# Designing a nanobody against shikimate kinase

How does a protein hold on to a helical surface where greasy side chains lie among charged ones? Burying carbon is favorable, but any polar group buried along with it loses its water and needs a new partner. This is the problem posed by our site on shikimate kinase from the Bacteroidota/Chlorobiota group, where methionine, leucine and alanine sit beside glutamate and arginine.

Target sequence: MYHQRIYLTGFMGTGKTTLGRVVANCLGWEFFDIDKEIEKDQGCTVAAIVLEKGEAEFRRLEVLKLMELSARDGAVISLGGGSLIDGANLRLCKETGLLVYLKADLNTIYHRVKKKTTRPLFRSENDSEMTEQEAMAKLKTLFEIRKPGYESADITVETEADNFGKSIDRIINRIRSRKPERKRKN

Starting nanobody: QVQLVESGGGVVQTGDSLMLSCTVSGHTFSIVYMGWFRQTPRKQREFVAAILVSSDLTIYGNSVKGRFTVSRDNAKNMVYLRMNSLKPEDTAVYFCAVAVRTRSVTGLDELFPYWGQGTQVTVSS

In silico complex, binder last:
């Protein structure tokens, strides 16, 4: 039986959105980024929603959007980095599709995120640039908070920082290996 | 083709409890969620609660979480909304709705193509 929904989880910098779009294309499915879908509905960024309406309202919108996406056939859904802290979201994903954790080591994540953006994640409260050691400590702290959700995934796929094609192949191969398949012959 | 009939609405006092029922009939094999929405004259329709048919996972709107419980009886094709600690702000027409599997949903309203006629709940001060 085909899985009809794939949920991608993991830190920013693991390529969930980029790889998710390619995976969806390979399967002939649609791709959704849950945060972008919420932003479309609200007409503003997630950051603005949290600032103006609070984290609890954002999480409510997130649960409702996930409910909507969980009813679609043929969907690859990229989750927000903190989406699975909520146990209801975790259960919904596992009960309606295949949950895939895109894993990379924290050093790889740091360098990918640093390269793409000068985000507040890497700035101190005094708006000074963090050292690599300080930034890594913050990333480790965020990982420990999110770890239970990530490690609850049905499949873990380790991505490679510099090889887009290999990452796609690993995701596709791991998704296909979840299906009942005949034993390999030598 | 799914048909929905709500019952159990009425006039109650602040702090009271009330249970709404909805009978779901017709071709139910494609139903993914059974749920409840409510409507007041001055506001857009508000999501209240839903239950995932495959596992009975429940989802609640923020204004009712902790006070309302959605449940269902699969053998009878019924969904229930138990409303505790009712407030005047809960006064509304309550609609039963079901969501079906789809390939083209672009919003929560389109997720739920089947609706009951609604039942009035009025909570007096």
């Amino acid at each position: 039986m085909y899985h009809q929904r794939i949920y991608l989880t993991g830190f920013m910098g693991t390529g969930k959105t980029t790889l998710g779009r390619v995976v969806a294309n390979c399967l002939g499915w649609e791709f959704f980024d849950i945060d972008k879908e919420i932003e479309k509905d609200q007409g503003c960024t997630v950051a603005a929603i949290v600032l103006e309406k609070g984290e609890a309202e954002f999480r409510r919108l997130e649960v409702l959007k996930l409910m909507e996406l969980s009813a679609r056939d043929g969907a690859v859904i990229s989750l927000g980095g903190g989406s699975l802290i909520d146990g209801a979201n975790l259960r919904l994903c596992k009960e309606t599709g295949l949950l895939v954790y895109l894993k990379a080591d924290l050093n790889t994540i740091y360098h990918r995120v640093k390269k793409k953006t000068t985000r507040p994640l890497f700035r101190s409260e005094n708006d000074s640039e963090m050292t690599e050691q300080e930034a890594m400590a913050k990333l480790k702290t965020l990982f420990e908070i999110r770890k239970p959700g990530y490690e609850s995934a049905d499949i873990t796929v380790e991505t490679e920082a510099d090889n887009f094609g290999k990452s796609i192949d690993r995701i596709i191969n791991r998704i296909r290996s979840r299906k009942p398949e005949r034993k390999r012959k030598n | 083709q799914v048909q929905l009939v709500e019952s159990g609405g009425g006039v109650v006092q602040t702090g009271d409890s009330l249970m709404l029922s909805c009978t779901v009939s017709g071709h139910t094999f494609s139903i993914v969620y059974m749920g409840w929405f409510r409507q007041t004259p001055r506001k857009q329709r508000e999501f209240v609660a839903a239950i995932l048919v495959s596992s009975d996972l429940t989802i609640y709107g923020n204004s009712v979480k902790g006070r309302f419980t959605v449940s269902r009886d699969n053998a009878k094709n019924m969904v229930y909304l138990r409303m505790n600690s009712l407030k005047p702000e809960d006064t509304a027409v309550y609609f039963c709705a079901v969501a079906v599997r789809t390939r083209s949903v672009t919003g929560l309203d389109e997720l739920f193509p089947y609706w009951g006629q609604g039942t009035q709940v009025t909570v007096s001060s």

All structures and outcomes here are computed, with each effect inferred by comparing modelled interfaces, and none is measured. Numbering runs sequentially along each chain and follows no antibody scheme.

In the starting model, the binder's Y33 in CDR1, framework F47, I59 in CDR2, and L111 and F112 in CDR3 surround target M67. CDR2 also reaches target R91, L92, E95 and T96, while CDR3 runs along target E68 to D73.

Each candidate carries mutations in the binder and is compared with the reference, the best design so far, which is initially the starting nanobody.

## Y33L + L57E

Following Y33L + L57E, the complex is predicted to be far less stable. In the reference, Y33 lies against target M67 and hydrogen-bonds to target S70, while L57 rests on target R91 and L92. Leucine cannot make that hydrogen bond, and glutamate brings charge to a partly greasy patch. Either could matter, but the candidate has no reliable pose to inspect.

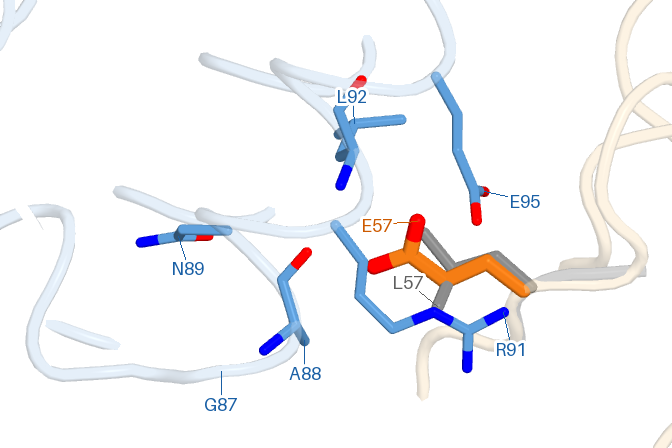
L57E overlaid on the reference pose near target R91, L92 and E95, with the old side chain gray, the new one orange and target residues blue. Dashes in these pictures mark polar contacts in a single prediction; only those that persist from model to model count as bonds in the text.

## L52F + R103L

With L52F + R103L, predicted binding deteriorates sharply. L52 in CDR2 originally touches target T96, and R103 in CDR3 forms a backbone hydrogen bond with target R72. The ring may fit poorly, or losing the arginine may unsettle its loop. The model cannot place this binder confidently, so both remain guesses.

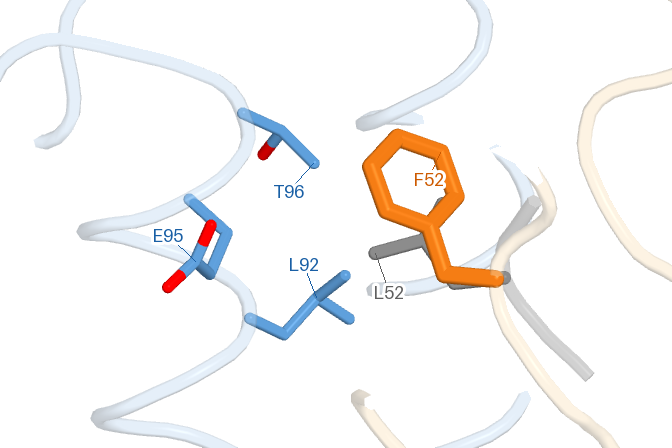
L52F beside target L92, E95 and T96.

## L52R + L111F

Should L52R + L111F be made, recognition of the target is expected to improve. R52 keeps the contact with target T96 and adds hydrogen bonds to the side chain and backbone of target S70, despite the like charge of target R5 nearby. F111 retains leucine's contacts with target M67 and E68 and extends to A71.

Both mutations plausibly help, one through a long hydrogen-bond donor and the other through a broader nonpolar face. This candidate becomes the reference.

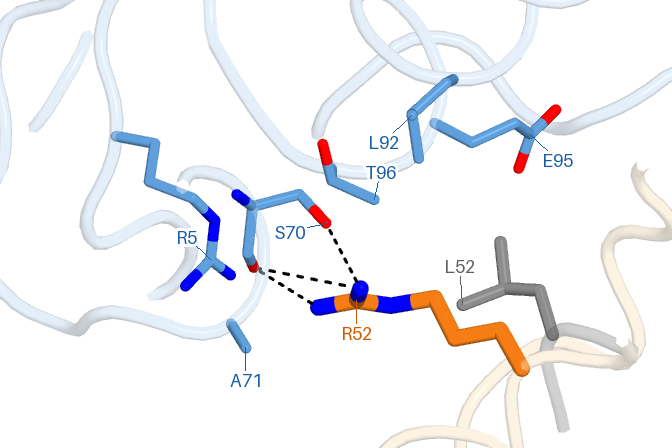
L52R with target R5, S70 and T96.

## R101L + F111Y

The R101L + F111Y variant's predicted affinity sinks far below the reference, and no dependable pose emerges. Leucine in CDR3 cannot reproduce R101's salt bridge with target D73 or its hydrogen bond to the backbone of target A71. Tyrosine adds a hydroxyl to a ring that was nestled against target M67, E68 and A71, which may be costly without a polar partner.

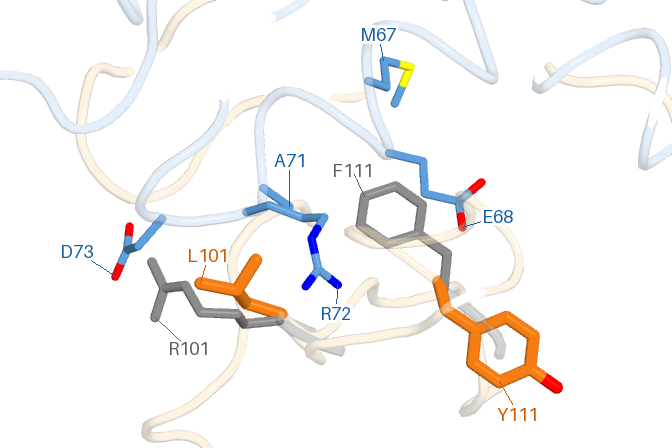
F111Y and R101L overlaid on the reference pose by target M67, E68, A71 and D73.

## S55G + F112Y

Against the target, the S55G + F112Y form is predicted to perform about on a par with the reference. Neither serine nor glycine at CDR2 position 55 makes a steady contact here. Y112 only grazes target M67, where phenylalanine packed, and the hydrogen bonds from R101 to target A71 and G107 to target E68 disappear. The contacts do not explain why these losses cost so little. The reference is retained.

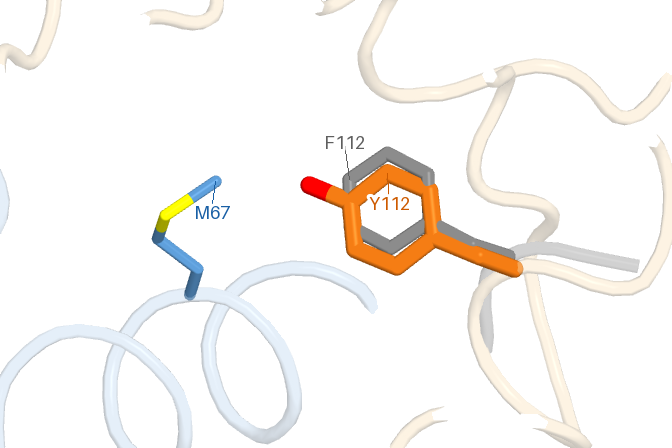
F112Y next to target M67.

## R52G + S104A

R52G + S104A yields a binder predicted to grip the target less firmly than the reference does. Glycine gives up the hydrogen bonds to target S70 and the contact with target T96. CDR3 position 104 merely brushes target E68 and R72 as either serine or alanine. The missing arginine is therefore the likelier cause, even though T106 gains a hydrogen bond to target E68.

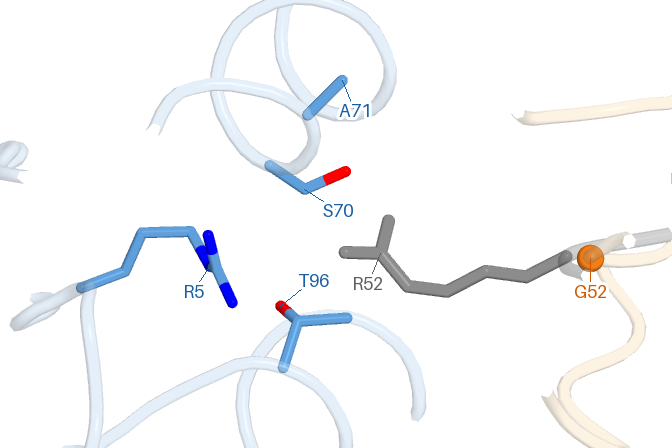
R52G near target R5, S70 and T96.

## Y33F + F111L

Following Y33F + F111L, the modelled complex is less stable. F33 still lies on target M67 but lacks the hydroxyl that bonds to target S70, and L111 no longer reaches target A71. Hydrogen bonds elsewhere are reshuffled, with both gains and losses. Each mutation removes a contact, so we cannot apportion the cost.

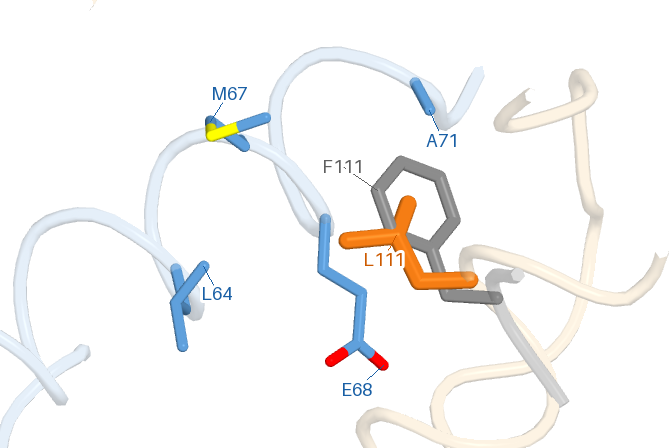
F111L with target M67, E68 and A71.

## Y33F + L57F

With Y33F + L57F, predicted binding deteriorates. F57 keeps leucine's contacts with target R91, L92 and E95 and adds A88. However, F33 again lacks the bond to target S70, and R101 loses its bond to target A71. Two weaker candidates now share Y33F, which suggests that the hydroxyl matters, although it is never removed alone.

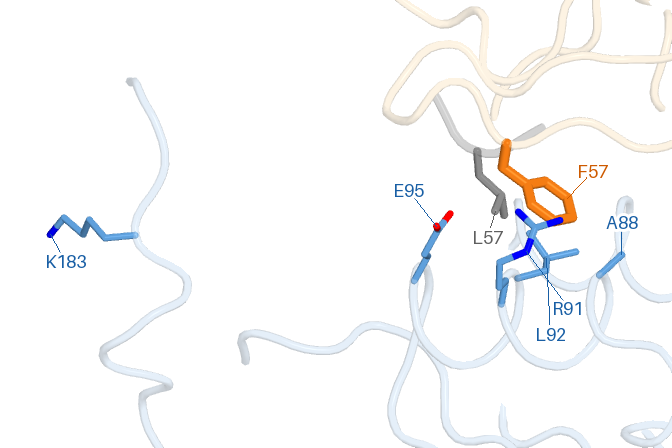
L57F among target A88, R91, L92 and E95.

## Y33N + V105S

Should Y33N + V105S be made, recognition is expected to deteriorate greatly, and the model finds no convincing pose. In the reference, V105 of CDR3 sits among target F32, K65, E68, L69 and R72. Serine is smaller and polar, a poor match for the carbon-rich parts of those residues. Asparagine, meanwhile, cannot supply the ring that Y33 lays on target M67.

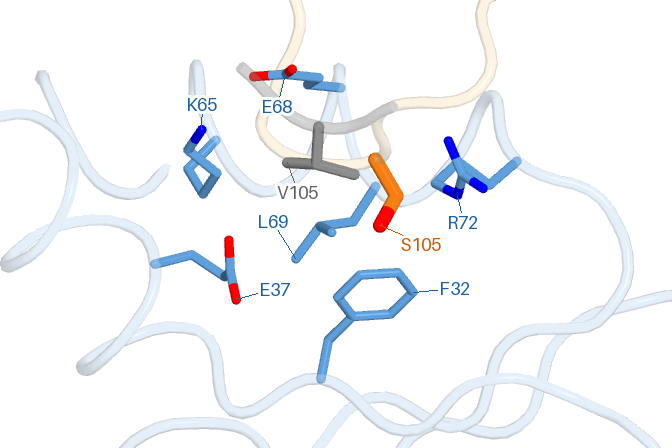
V105S overlaid on the reference pose among target F32, E68, L69 and R72.

## S55N + S104R

The S55N + S104R variant's predicted affinity rises above the reference. S55 had no steady partner, whereas the longer N55 hydrogen-bonds to the backbone of target E95. R104 hardly touches target R72, so its contacts offer no explanation. The new hydrogen bond is the visible gain, though the two mutations are not tested separately. Both are carried forward in the new reference.

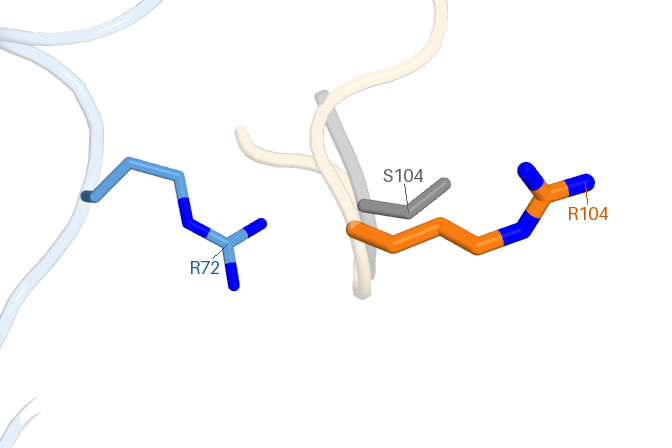
S104R near target R72.

## I59F + R104V

Against the target, the I59F + R104V form is predicted to perform far worse than the reference. F59 keeps isoleucine's contacts with target M67 and L92 and adds V63 and A88, while position 104 stays peripheral. Around them, N55 shifts its bond from the backbone of target E95 to the side chain, L57 leaves that residue, and R101 loses target A71. The bulkier ring may be displacing its neighbors, a reminder that more contact need not mean a better fit.

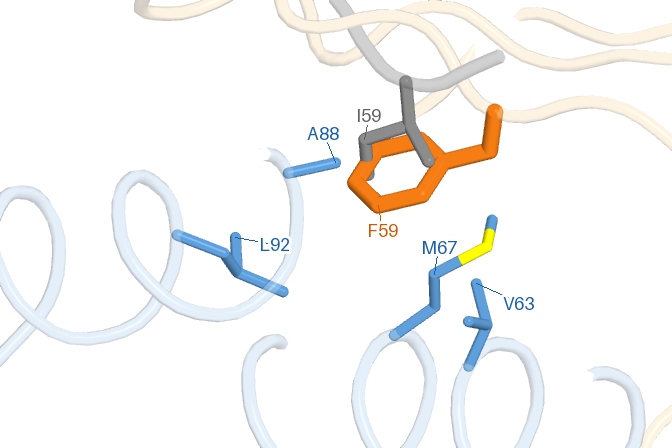
I59F among target V63, M67, A88 and L92.

## R52N + I59A

R52N + I59A yields a binder predicted to grip far less firmly, with no trustworthy pose. Both mutations shorten CDR2 side chains. Asparagine probably cannot span the distance to target S70 as arginine does, and alanine would leave a gap where I59 meets target M67 and L92.

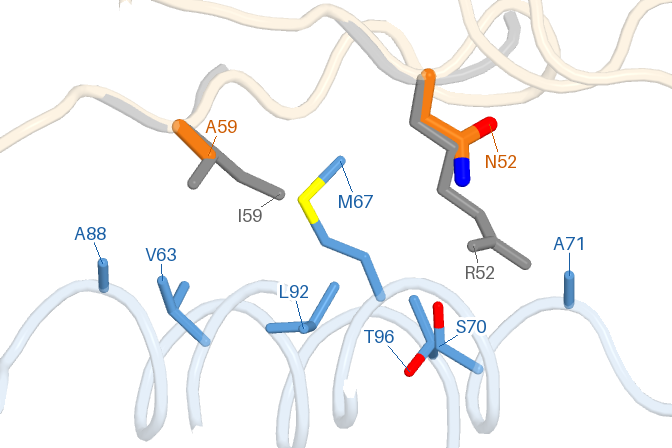
R52N and I59A overlaid on the reference pose by target M67, S70, L92 and T96.

## R52N + V105Q

Following R52N + V105Q, the complex is predicted to be much less stable. N52 has no steady contact, so being able to donate hydrogen bonds is apparently not enough without the reach. Q105 loses valine's packing on target F32 and L69 and only skims E68 and R72. The backbone bond between T102 and target R72 also goes.

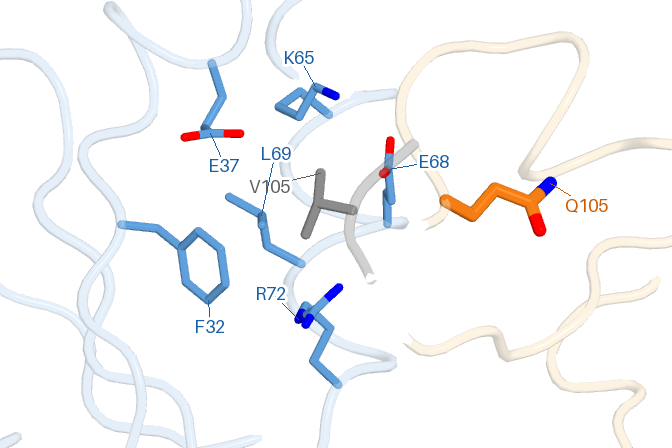
V105Q by target F32, E68, L69 and R72.

## N55D + V105A

With N55D + V105A, predicted binding deteriorates steeply. Aspartate cannot donate asparagine's hydrogen bond to the backbone of target E95, and instead forms a salt bridge with target R182. A105 retains only target E68, suggesting that a nonpolar side chain here also needs enough bulk. R52 loses target S70 and T102 loses target R72, so the disturbance spreads beyond the mutated positions.

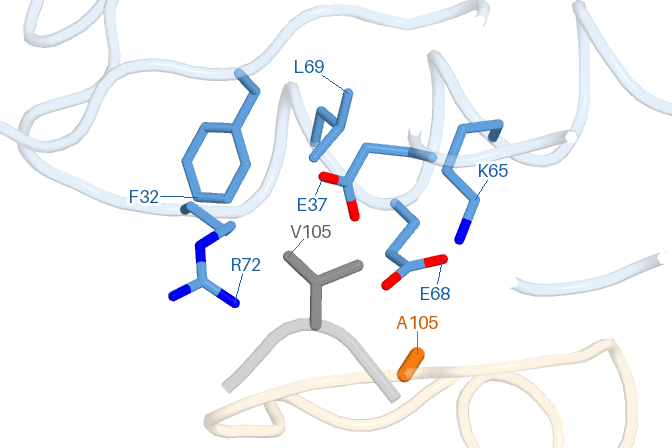
V105A by target F32, E68, L69 and R72.

## T106N + F111Y

Should T106N + F111Y be made, recognition is expected to fall off greatly. N106 in CDR3 loses the backbone hydrogen bond that T106 makes with target E68. Y111 keeps target E68 but exchanges M67 and A71 for L64, and V105 comes away from target F32. Both candidates containing Y111 fare badly, consistent with an unwelcome hydroxyl, although each has a second mutation.

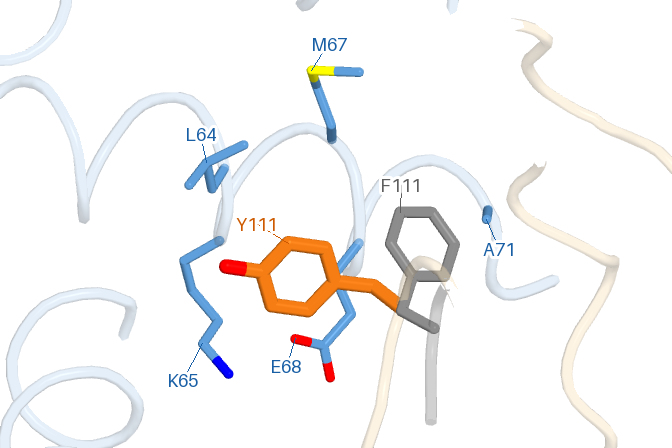
F111Y with target L64, M67, E68 and A71.

## T106R + G107N

The T106R + G107N variant's predicted affinity sinks below the reference. Both original residues hold target E68 through backbone hydrogen bonds, and neither replacement makes a steady contact, even though arginine could in principle pair with glutamate. Nearby, T102 loses target R72 and V105 loses target L69. Glycine permits backbone angles that most residues disfavor, so replacing it may reshape this part of CDR3.

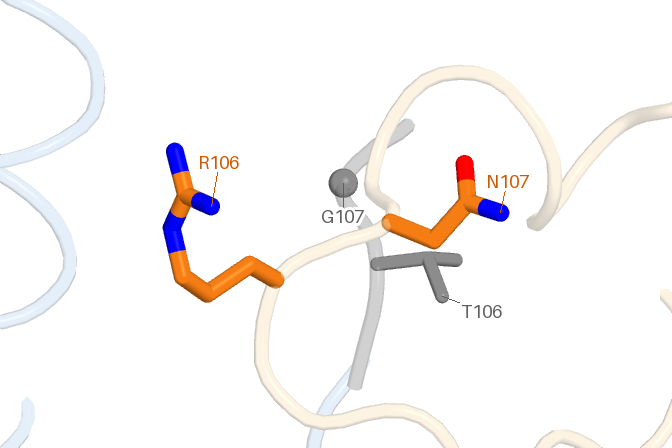
G107N and T106R, with the old binder overlaid on the new pose and no target residue close enough to draw.

## R52S + G107N

Against the target, the R52S + G107N form is predicted to perform much worse than the reference. Like glycine and asparagine before it, S52 holds neither target S70 nor T96. N107 again gives up target E68 and just brushes target D41. N55 and T102 also lose their bonds to target E95 and R72, respectively, so both CDR2 and CDR3 appear to loosen.

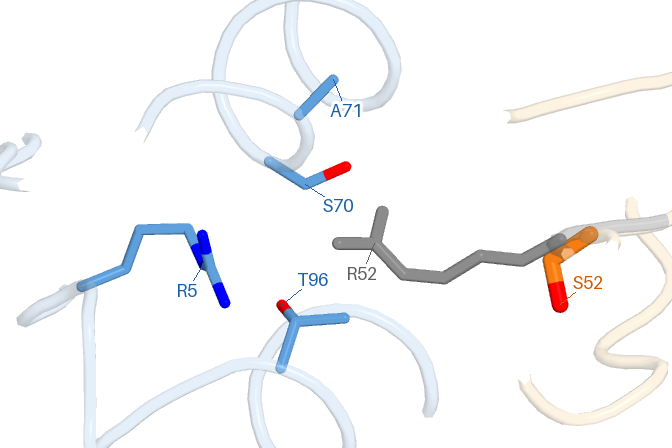
R52S near target R5, S70 and T96.

## L57N + T102M

L57N + T102M yields a binder predicted to grip the target far less firmly. N57 keeps target R91 but loses L92 and E95, while I59 also leaves target L92 and N55 loses its backbone partner. In CDR3, M102 trades a backbone bond with target R72 for one with A71 and packs against R72. Since that exchange looks fairly even, the loss of nonpolar packing in CDR2 is the likelier cause.

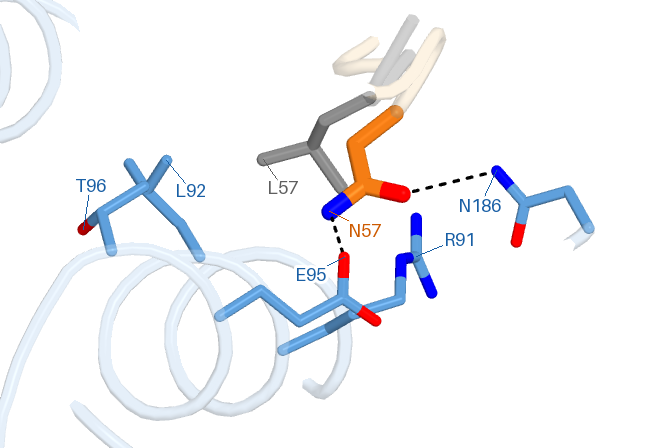
L57N beside target R91, L92 and E95.

## What this target asks of a binder

The best design overall is the S55N + S104R candidate, which also inherits L52R + L111F. It has a confidently modelled interface and is predicted to bind far better than the starting nanobody.

Final sequence: QVQLVESGGGVVQTGDSLMLSCTVSGHTFSIVYMGWFRQTPRKQREFVAAIRVSNDLTIYGNSVKGRFTVSRDNAKNMVYLRMNSLKPEDTAVYFCAVAVRTRRVTGLDEFFPYWGQGTQVTVSS

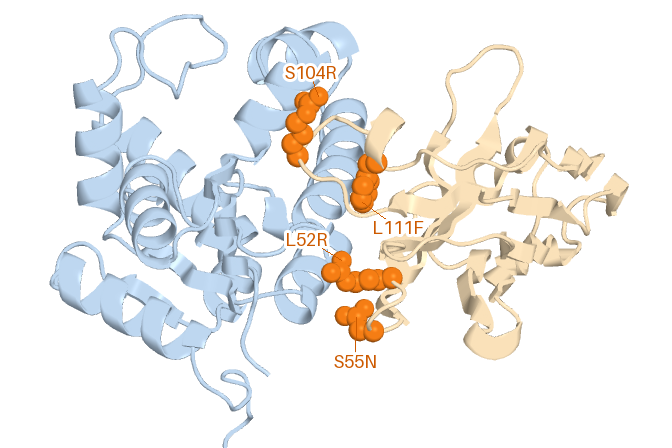
The final complex, with the target pale blue, the binder pale orange and the side chains that differ from the start as orange spheres.

The predictions favor a nonpolar core around target M67, formed by the binder's Y33, F47, I59, F111 and F112. Phenylalanine suits position 111, where it also reaches target A71, and isoleucine suits position 59. On either side, the models favor medium-sized hydrophobic residues: L57 against target L92, and V105 against target F32 and L69.

Polar groups are favored where they can reach a partner. The Y33 hydroxyl and the long R52 side chain both meet target S70, and the N55 amide meets the backbone of target E95. CDR3 adds hydrogen bonds involving backbone atoms, from positions 101 to 103 to target A71 and R72, and from T106 and G107 to target E68. Position 104 makes little direct contact, and 112 appears to tolerate tyrosine.

Because every mutation arrives with a partner, these preferences remain inferences. The predictions argue against short side chains at 52, polar ones at 57 or 105, alanine at 105, a markedly larger or smaller residue at 59, tyrosine at 111, and replacing Y33, T106 or G107.